User: The target is a putative transcriptional regulator from Agarivorans: MANTQIKKAKITSERVKPTKGRPEVDAAGRDLFLKQVTSGLLEGHLTQGQALKELRLKVLNLKQEQYASMVGVSRKVLSQIENDKGNFSFSIINKVFRPVGLQVGIIPRHQDVLRDALLTPSNKYNLKD

The starting binder is a nanobody: QVQLVESGGGLVQAGGSLRLSCAASRRISGFDIVAWFRQAPGKEREFVAKIELSDDSTTYGDSVKGRFTISRDNAEYLVYLQMDSLKPEDTAVYYCAAIDGPVDLSYLGPLAYWGQGTQVTVSS

Predicted complex (target, then binder):
Amino acid sequence: MANTQIKKAKITSERVKPTKGRPEVDAAGRDLFLKQVTSGLLEGHLTQGQALKELRLKVLNLKQEQYASMVGVSRKVLSQIENDKGNFSFSIINKVFRPVGLQVGIIPRHQDVLRDALLTPSNKYNLKD
Amino acid sequence: QVQLVESGGGLVQAGGSLRLSCAASRRISGFDIVAWFRQAPGKEREFVAKIELSDDSTTYGDSVKGRFTISRDNAEYLVYLQMDSLKPEDTAVYYCAAIDGPVDLSYLGPLAYWGQGTQVTVSS
């Protein structure tokens, strides 16, 4: 919240304008943005490809080629994932999403069911064992 | 709040070497991934190198393969970027970034912690 006043125009117009190449917002602002993208993804407002693209551009400020190099896939594979095209293993998807803090999971298909599940205490199922 | 601190930048002649260091502003029990990026004036941010701290696997950008080596010091939570055979094209501000580890450390910020950067200048 404290950094939500950093203007998006600075991020958009300054993908290469760095307070020395850093993302525009500090760690707290990046954390909030990730939470917003994750919420959009889980509630069906964003596809997984859209979510990846938002996080790559707005948080990491990397072109597809640079992100693909970082995660060990071709730029073509990354582009297909971001455009919700192709058929990729969970291993590849997990590798691509790891730098932005996401992974493949099984979730309810309906947002109301997901929301209700998230609001229900889960401490009965401590599965660390 | 954890911040990363880069050090080791400076001016060096082409063909020379530098070693950059990346340290947390305070000790934490670990990161998952540490990566180096660089950006020169008027250019896009470029991925340089990555190390995964669970198994020390490394990945390098095409422009630096064979010349740069990323490594870490297990005891000190330090990550290094050894830069050899430097070229004028390597002139940039170098940033380290890290992705937080498992929950036992900190609040999850899957978004990277970033350093303020260190200038590397390679003269012809």
């Amino acid at each position: 919240m404290a950094n939500t006043q950093i203007k998006k125009a600075k991020i958009t117009s300054e993908r290469v304008k760095p307070t020395k190449g850093r993302p525009e917002v500090d760690a707290a602002g990046r954390d909030l943005f990730l939470k917003q993208v994750t919420s959009g993804l889980l509630e069906g407002h964003l596809t997984q490809g859209q979510a990846l693209k938002e996080l790559r551009l707005k948080v990491l400020n990397l072109k597809q080629e640079q992100y693909a190099s970082m995660v060990g896939v071709s730029r073509k594979v990354l582009s297909q994932i971001e455009n919700d095209k192709g058929n990729f293993s969970f291993s590849i998807i997990n590798k691509v999403f790891r730098p932005v803090g996401l992974q493949v999971g099984i979730i309810p298909r309906h947002q109301d069911v997901l929301r209700d599940a998230l609001l229900t205490p889960s401490n009965k199922y401590n599965l660390k064992d | 709040q954890v911040q990363l601190v880069e050090s080791g930048g400076g001016l060096v002649q082409a063909g020379g070497s530098l070693r950059l260091s990346c340290a947390a502003s305070r000790r934490i029990s670990g990161f998952d991934i540490v990566a180096w990026f660089r950006q020169a004036p008027g250019k896009e941010r470029e991925f340089v190198a990555k190390i995964e701290l669970s198994d020390d696997s490394t990945t390098y950008g095409d422009s630096v393969k064979g010349r740069f080596t990323i490594s870490r010091d297990n005891a000190e939570y330090l990550v290094y970027l050894q830069m050899d055979s430097l070229k004028p094209e390597d002139t940039a501000v170098y940033y380290c970034a890290a992705i937080d580890g498992p929950v036992d450390l900190s609040y999850l910020g899957p978004l990277a912690y970033w350093g303020q950067g260190t200038q590397v200048t390679v003269s012809s």

Where do they meet?

Model: All structures and outcomes here are computed predictions, with no experimental measurement behind them. Numbering runs sequentially along each chain and follows no antibody scheme.

The nanobody uses both its framework and its CDR loops. Framework residues, including Phe37, Arg45 and Phe47, cover the target from Leu60 to Met70. Binder Asp32, Ile33 and Glu52 surround target Arg98, while CDR3 reaches target Arg30, Leu34 and Pro99. This design is the first incumbent, the running best that each trial modifies and is compared with.

User: What does Asp32Thr/Ile33Ala do?

Model: It is predicted to destabilize the complex severely. In the incumbent's CDR1, Asp32 forms a salt bridge with target Arg98 and Ile33 rests against the same arginine. The substitutions remove a charge and much nonpolar surface together. The variant cannot be placed reliably, so their separate effects are unknown.

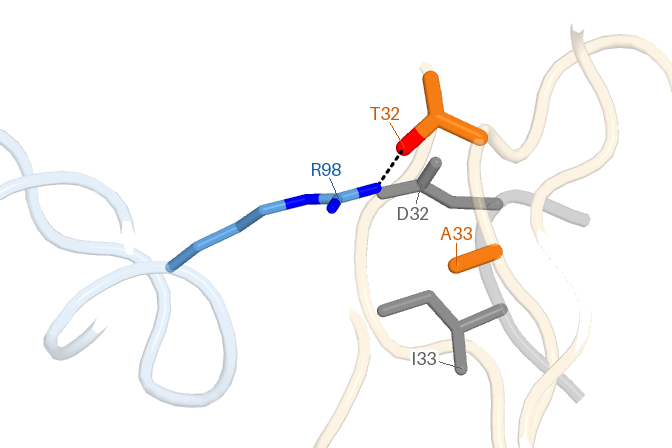
Asp32Thr/Ile33Ala beside target Arg98, with old side chains gray, new ones orange and target residues blue. Throughout, dashed lines are the polar contacts of just the one model drawn; a bond that most other predictions lack is treated as absent in the text.

User: And Thr59Ile/Ala112Asp?

Model: It ranks far lower, with no dependable binding geometry. Thr59 in CDR2 only grazes target Ser69 and Met70, while Ala112 in CDR3 hydrogen-bonds through its backbone to target Arg30. Aspartate might seem a good partner for arginine, but a backbone bond does not imply that there is room for a charged side chain.

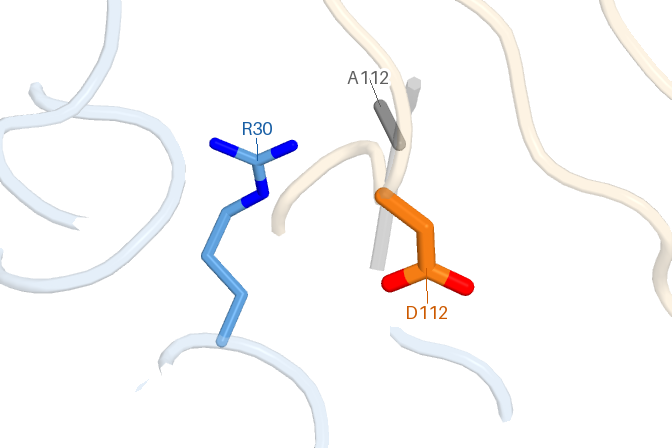
Ala112Asp near target Arg30, with the variant overlaid on the earlier pose.

User: How about Glu52Gly/Pro110Asn?

Model: This scores below the incumbent. Glycine gives up the CDR2 salt bridge to target Arg98, although binder Ser54 gains a hydrogen bond there. In CDR3, Pro110 lies against target Leu34, whereas asparagine merely brushes Arg30 and Asp31. The binder shifts and loses framework contacts with target Leu60, Leu62 and Gln66, so the cost may be spread across the interface.

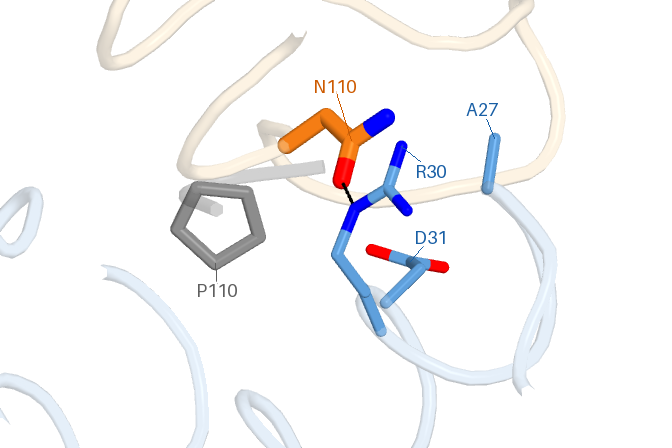
Pro110Asn with target Ala27, Arg30 and Asp31, the old binder overlaid on the new pose.

User: What happens with Leu108Lys/Leu111Glu?

Model: Predicted affinity is far lower, and no credible pose emerges. Of these CDR3 leucines, Leu108 hardly meets target Asp31, but Leu111 nestles against target Leu34. Putting a charge into that hydrophobic contact is a plausible cause, though the trial does not isolate it.

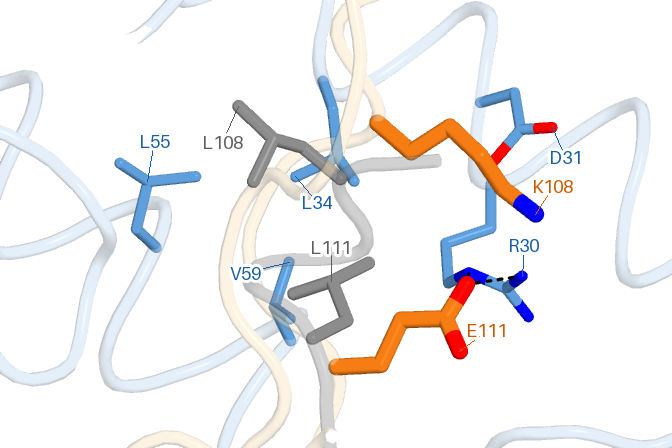
Leu108Lys/Leu111Glu with target Arg30, Asp31, Leu34, Leu55 and Val59.

User: What about Asp32Trp/Leu111Met?

Model: The pair is predicted to be harmful. Tryptophan trades the salt bridge with target Arg98 for contact with Gly101, and methionine lies against target Arg30 instead of Leu34. As the pose moves, binder Arg45 also loses target Leu60 and Leu62. Hydrophobicity alone may not be enough at position 111.

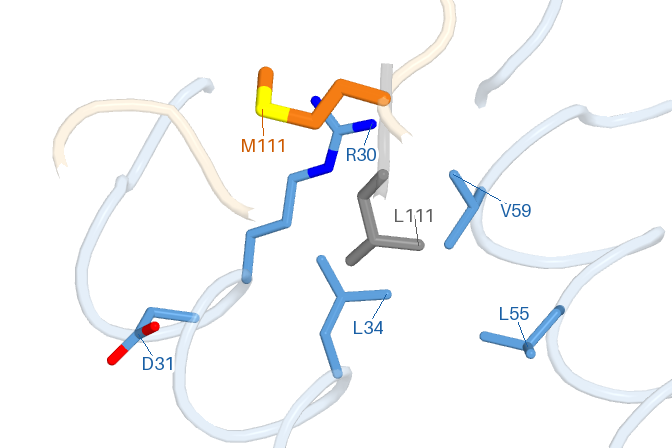
Leu111Met with target Arg30, Asp31, Leu34, Leu55 and Val59.

User: How does Ile99Lys/Gly109His fare?

Model: It scores far below the incumbent. In CDR3, Ile99 makes a nonpolar contact with target Pro99, and Gly109 skims target Asp31. Lysine probably suits the proline ring poorly, but without a trustworthy model of the variant, the histidine cannot be ruled out.

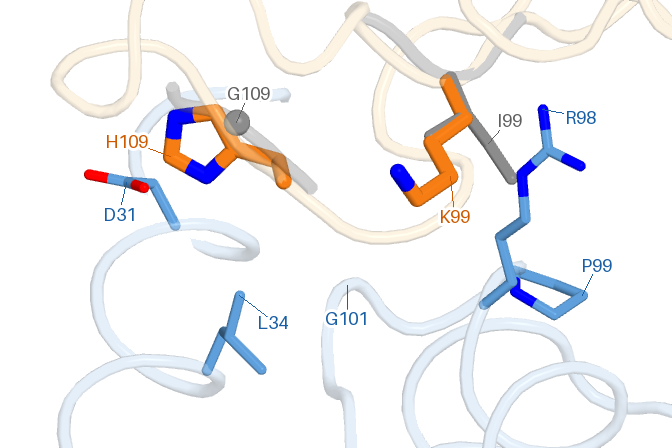
Ile99Lys/Gly109His overlaid on the earlier pose, with target Asp31, Leu34, Arg98, Pro99 and Gly101.

User: And Ile33Asn/Leu111Arg?

Model: It is predicted to be very harmful, leaving the binder's placement uncertain. The hydrophobic side chains that meet target Arg98 and Leu34 become polar and charged, respectively. Such groups are costly to shield from water without suitable partners, which may explain the result.

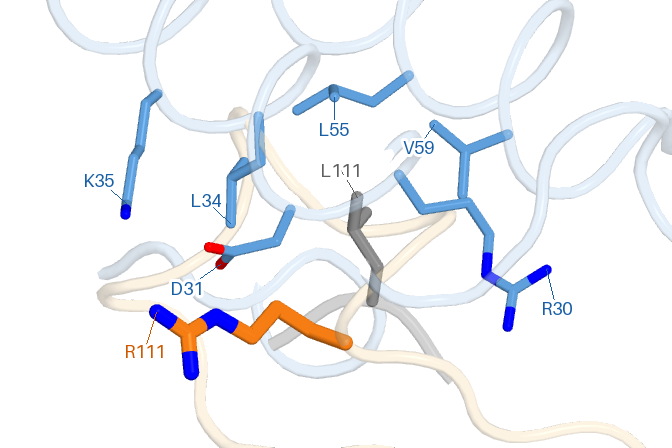
Leu111Arg overlaid on the earlier pose, with target residues including Leu34, Lys35 and Leu55.

User: What does Ile33Tyr/Glu52Asp give?

Model: It ranks lower, so the starting design remains the incumbent. Tyrosine contacts target Pro99 instead of Arg98, while the shorter Asp52 keeps the salt bridge to Arg98. The shifted framework even gains contacts with target Gly21 and Arg22, so the contacts do not clearly explain the drop.

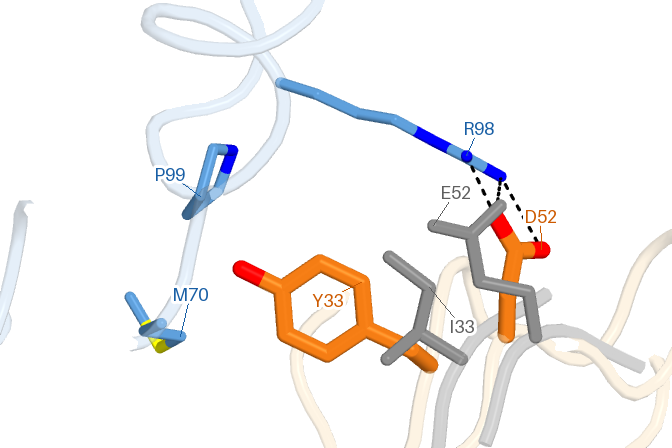
Ile33Tyr/Glu52Asp with target Met70, Arg98 and Pro99.

User: How about Leu105Asp/Ala112Trp?

Model: It is predicted to stabilize the complex, and both CDR3 substitutions are carried forward. In place of alanine's backbone bond to target Arg30, Trp112 lies against target Val59, Leu60 and Pro99 and hydrogen-bonds to the Pro99 backbone. An indole suits such a site, offering a broad nonpolar face and a hydrogen-bond donor.

The pose adjusts, bringing binder Lys50 against target Met70 and breaking the salt bridge from binder Glu44 to target Lys63. Position 105 has no consistent contact before or after, so tryptophan is the likelier contributor, although it is not tested alone.

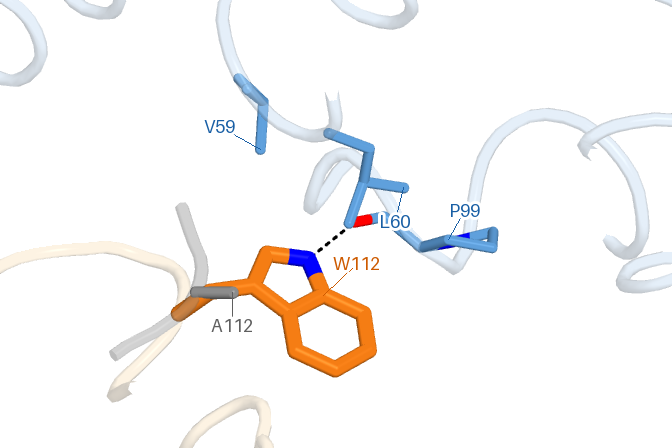
Ala112Trp with target Val59, Leu60 and Pro99.

User: What happens with Glu52Gln/Thr59Phe?

Model: It ranks about level with the new incumbent and is not kept. Glutamine loses the salt bridge but stays against target Arg98, and binder Ser54 gains a hydrogen bond to that arginine, perhaps compensating. Phe59 only grazes target Met70. The charge at position 52 appears dispensable here.

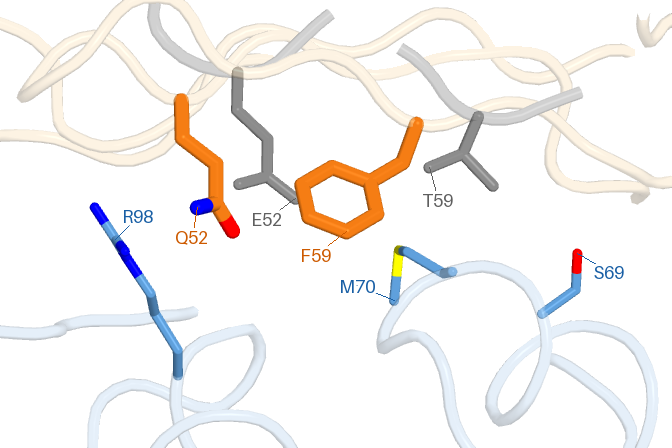
Glu52Gln/Thr59Phe with target Ser69, Met70 and Arg98.

User: And Asp100Arg/Pro110Gln?

Model: Predicted affinity is higher, making this the incumbent. Neither aspartate nor arginine at CDR3 position 100 holds a steady target contact. Gln110 lightly touches target Ala27, as proline does, and also Asp31. The pose shifts, but these faint contacts do not account for the gain.

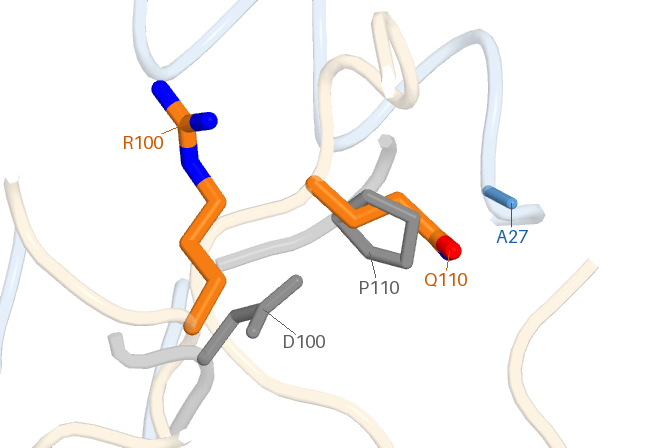
Asp100Arg/Pro110Gln with target Ala27.

User: What about Asp32Glu/Leu111Phe?

Model: It is predicted to destabilize the complex. Glu32 preserves the salt bridge to target Arg98. Leu111, however, now sits against target Leu34, Val100 and Gly101, and phenylalanine leaves them for Arg30. Binder Trp114 loses target Leu60, while the framework gains contacts at target Gly21. The ring may fit poorly where the branched leucine sits.

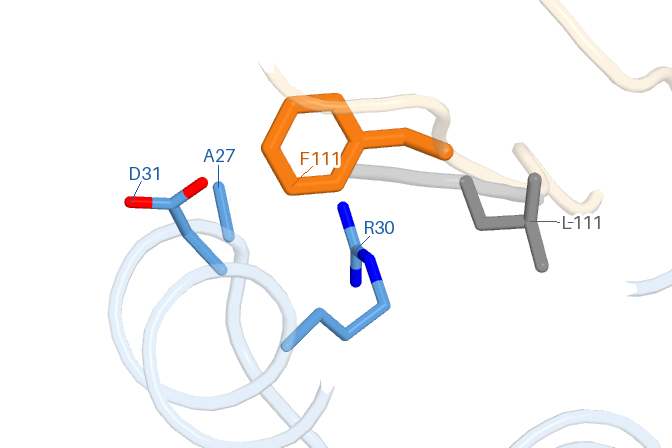
Leu111Phe with target Ala27, Arg30 and Asp31, the old binder overlaid on the new pose.

User: How does Asp32Ser/Ser54Arg fare?

Model: It is predicted to be harmless but brings no clear gain, so the incumbent stays. Ser32 scarcely reaches target Arg98, and CDR2 position 54 loses its slight contact with that residue. The Asp32 salt bridge therefore seems less important than it looks, at least in this background.

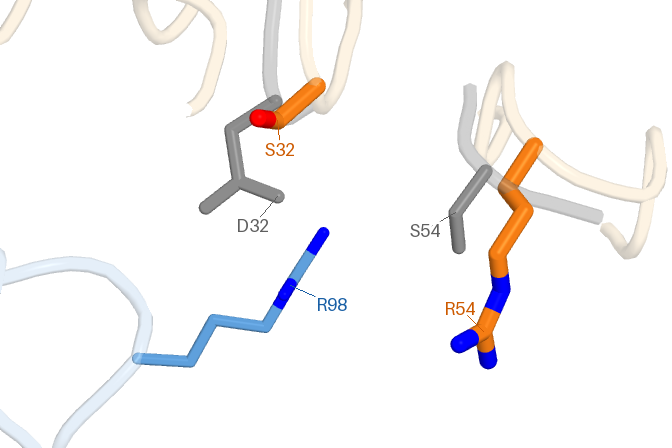
Asp32Ser/Ser54Arg with target Arg98.

User: What does Gly109Gln/Trp112Leu do?

Model: It ranks far lower and yields no reliable pose. Gly109 has little contact to lose at target Asp31, whereas Trp112 engages target Val59, Leu60 and Pro99. Leucine is hydrophobic but smaller, and its side chain cannot donate a hydrogen bond, so losing the indole is the more likely cause.

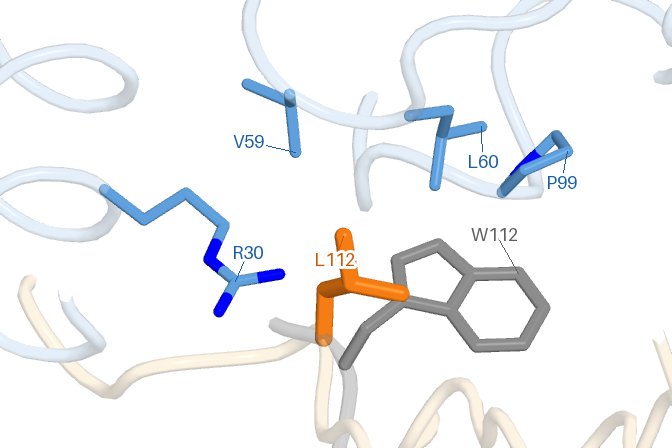
Trp112Leu with target Arg30, Val59, Leu60 and Pro99.

User: And Ile33Phe/Gly109Arg?

Model: This scores above the incumbent and replaces it. Phe33 keeps isoleucine's contact with target Arg98, and an aromatic face can interact favorably with arginine. The earlier tyrosine, in a different background, meets Pro99 instead, so a ring alone is no guarantee. Arg109 only skims target Asp31, with no salt bridge, and the shifted pose brings binder Lys50 near the like charge of target Arg98. Neither substitution can be credited separately.

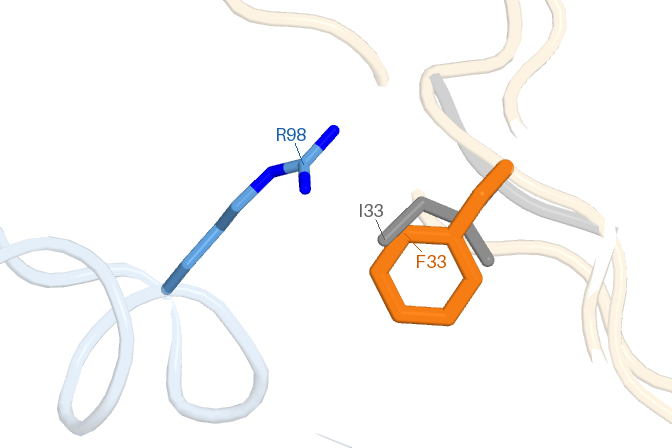
Ile33Phe with target Arg98, the old binder overlaid on the new pose.

User: How about Val103His/Leu111Trp?

Model: Predicted affinity is much lower. CDR3 position 103 has no lasting target contact in either form. Trp111 gives up leucine's contacts with target Leu34, Val100 and Gly101 without settling elsewhere, and binder Trp114 loses target Leu60 as the pose moves. Tryptophan is probably too bulky here, although the neighboring position accommodates it.

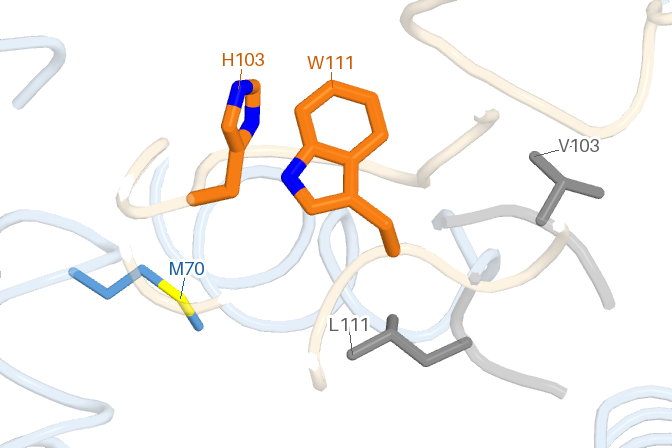
Val103His/Leu111Trp with target Met70, the old binder overlaid on the new pose.

User: What happens with Asp32Trp/Lys50Ile?

Model: It is predicted to destabilize the complex greatly. Trp32 lies against target Arg98 without a salt bridge. In CDR2, Ile50 still touches target Met70 and removes the like-charge pairing with Arg98, but it cannot make lysine's hydrogen bond to the Met70 backbone. Since serine is tolerated at position 32, that lost bond or tryptophan's bulk seems a likelier cause than the missing acid.

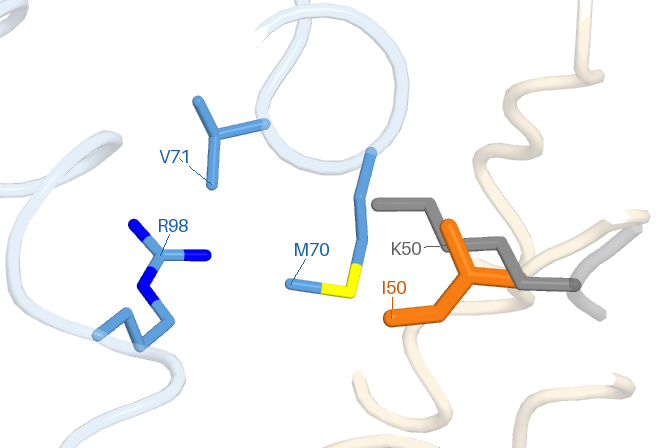
Lys50Ile with target Met70, Val71 and Arg98.

User: Which design is best overall, and what does this target want from a binder?

Model: The best carries Ile33Phe/Asp100Arg/Leu105Asp/Gly109Arg/Pro110Gln/Ala112Trp. It ranks far higher than the start, and its interface is predicted with confidence.

Its sequence is: QVQLVESGGGLVQAGGSLRLSCAASRRISGFDFVAWFRQAPGKEREFVAKIELSDDSTTYGDSVKGRFTISRDNAEYLVYLQMDSLKPEDTAVYYCAAIRGPVDDSYLRQLWYWGQGTQVTVSS

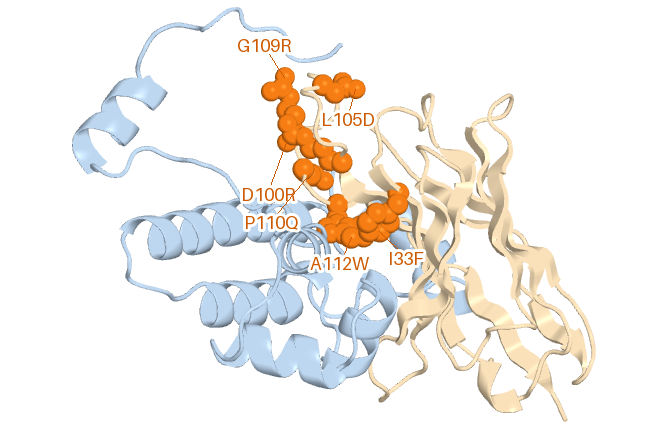
The final complex, with the target pale blue, the binder pale orange and side chains that differ from the start as orange spheres.

The predictions favor a closely fitted hydrophobic CDR3: Ile99 against target Pro99, Leu111 against Leu34, Val100 and Gly101, and Trp112 against Leu60 and Pro99, with a hydrogen bond to the proline's backbone. Binder Phe37, Glu44, Arg45, Glu46, Phe47 and Trp114 supply a framework surface over the target's Leu60 to Met70 stretch, though no trial varies them. Binder Lys50 adds a hydrogen bond to the backbone of target Met70.

Around target Arg98, the favored design has phenylalanine at binder position 33 and acids at 32 and 52. Either acid can give way to a suitable neutral polar residue, Ser32 or Gln52, in the pairs tried. Binder Arg100, Asp105, Arg109 and Gln110 come with higher-ranking designs but have no clear role in the contacts.

The predictions disfavor charge at binder positions 99, 111 and 112, small or polar residues at 33, tryptophan at 32 and shrinking Trp112. Every variant that replaces Leu111 ranks lower, even when the replacement is hydrophobic. Because all substitutions come in pairs, these preferences for single positions remain inferences.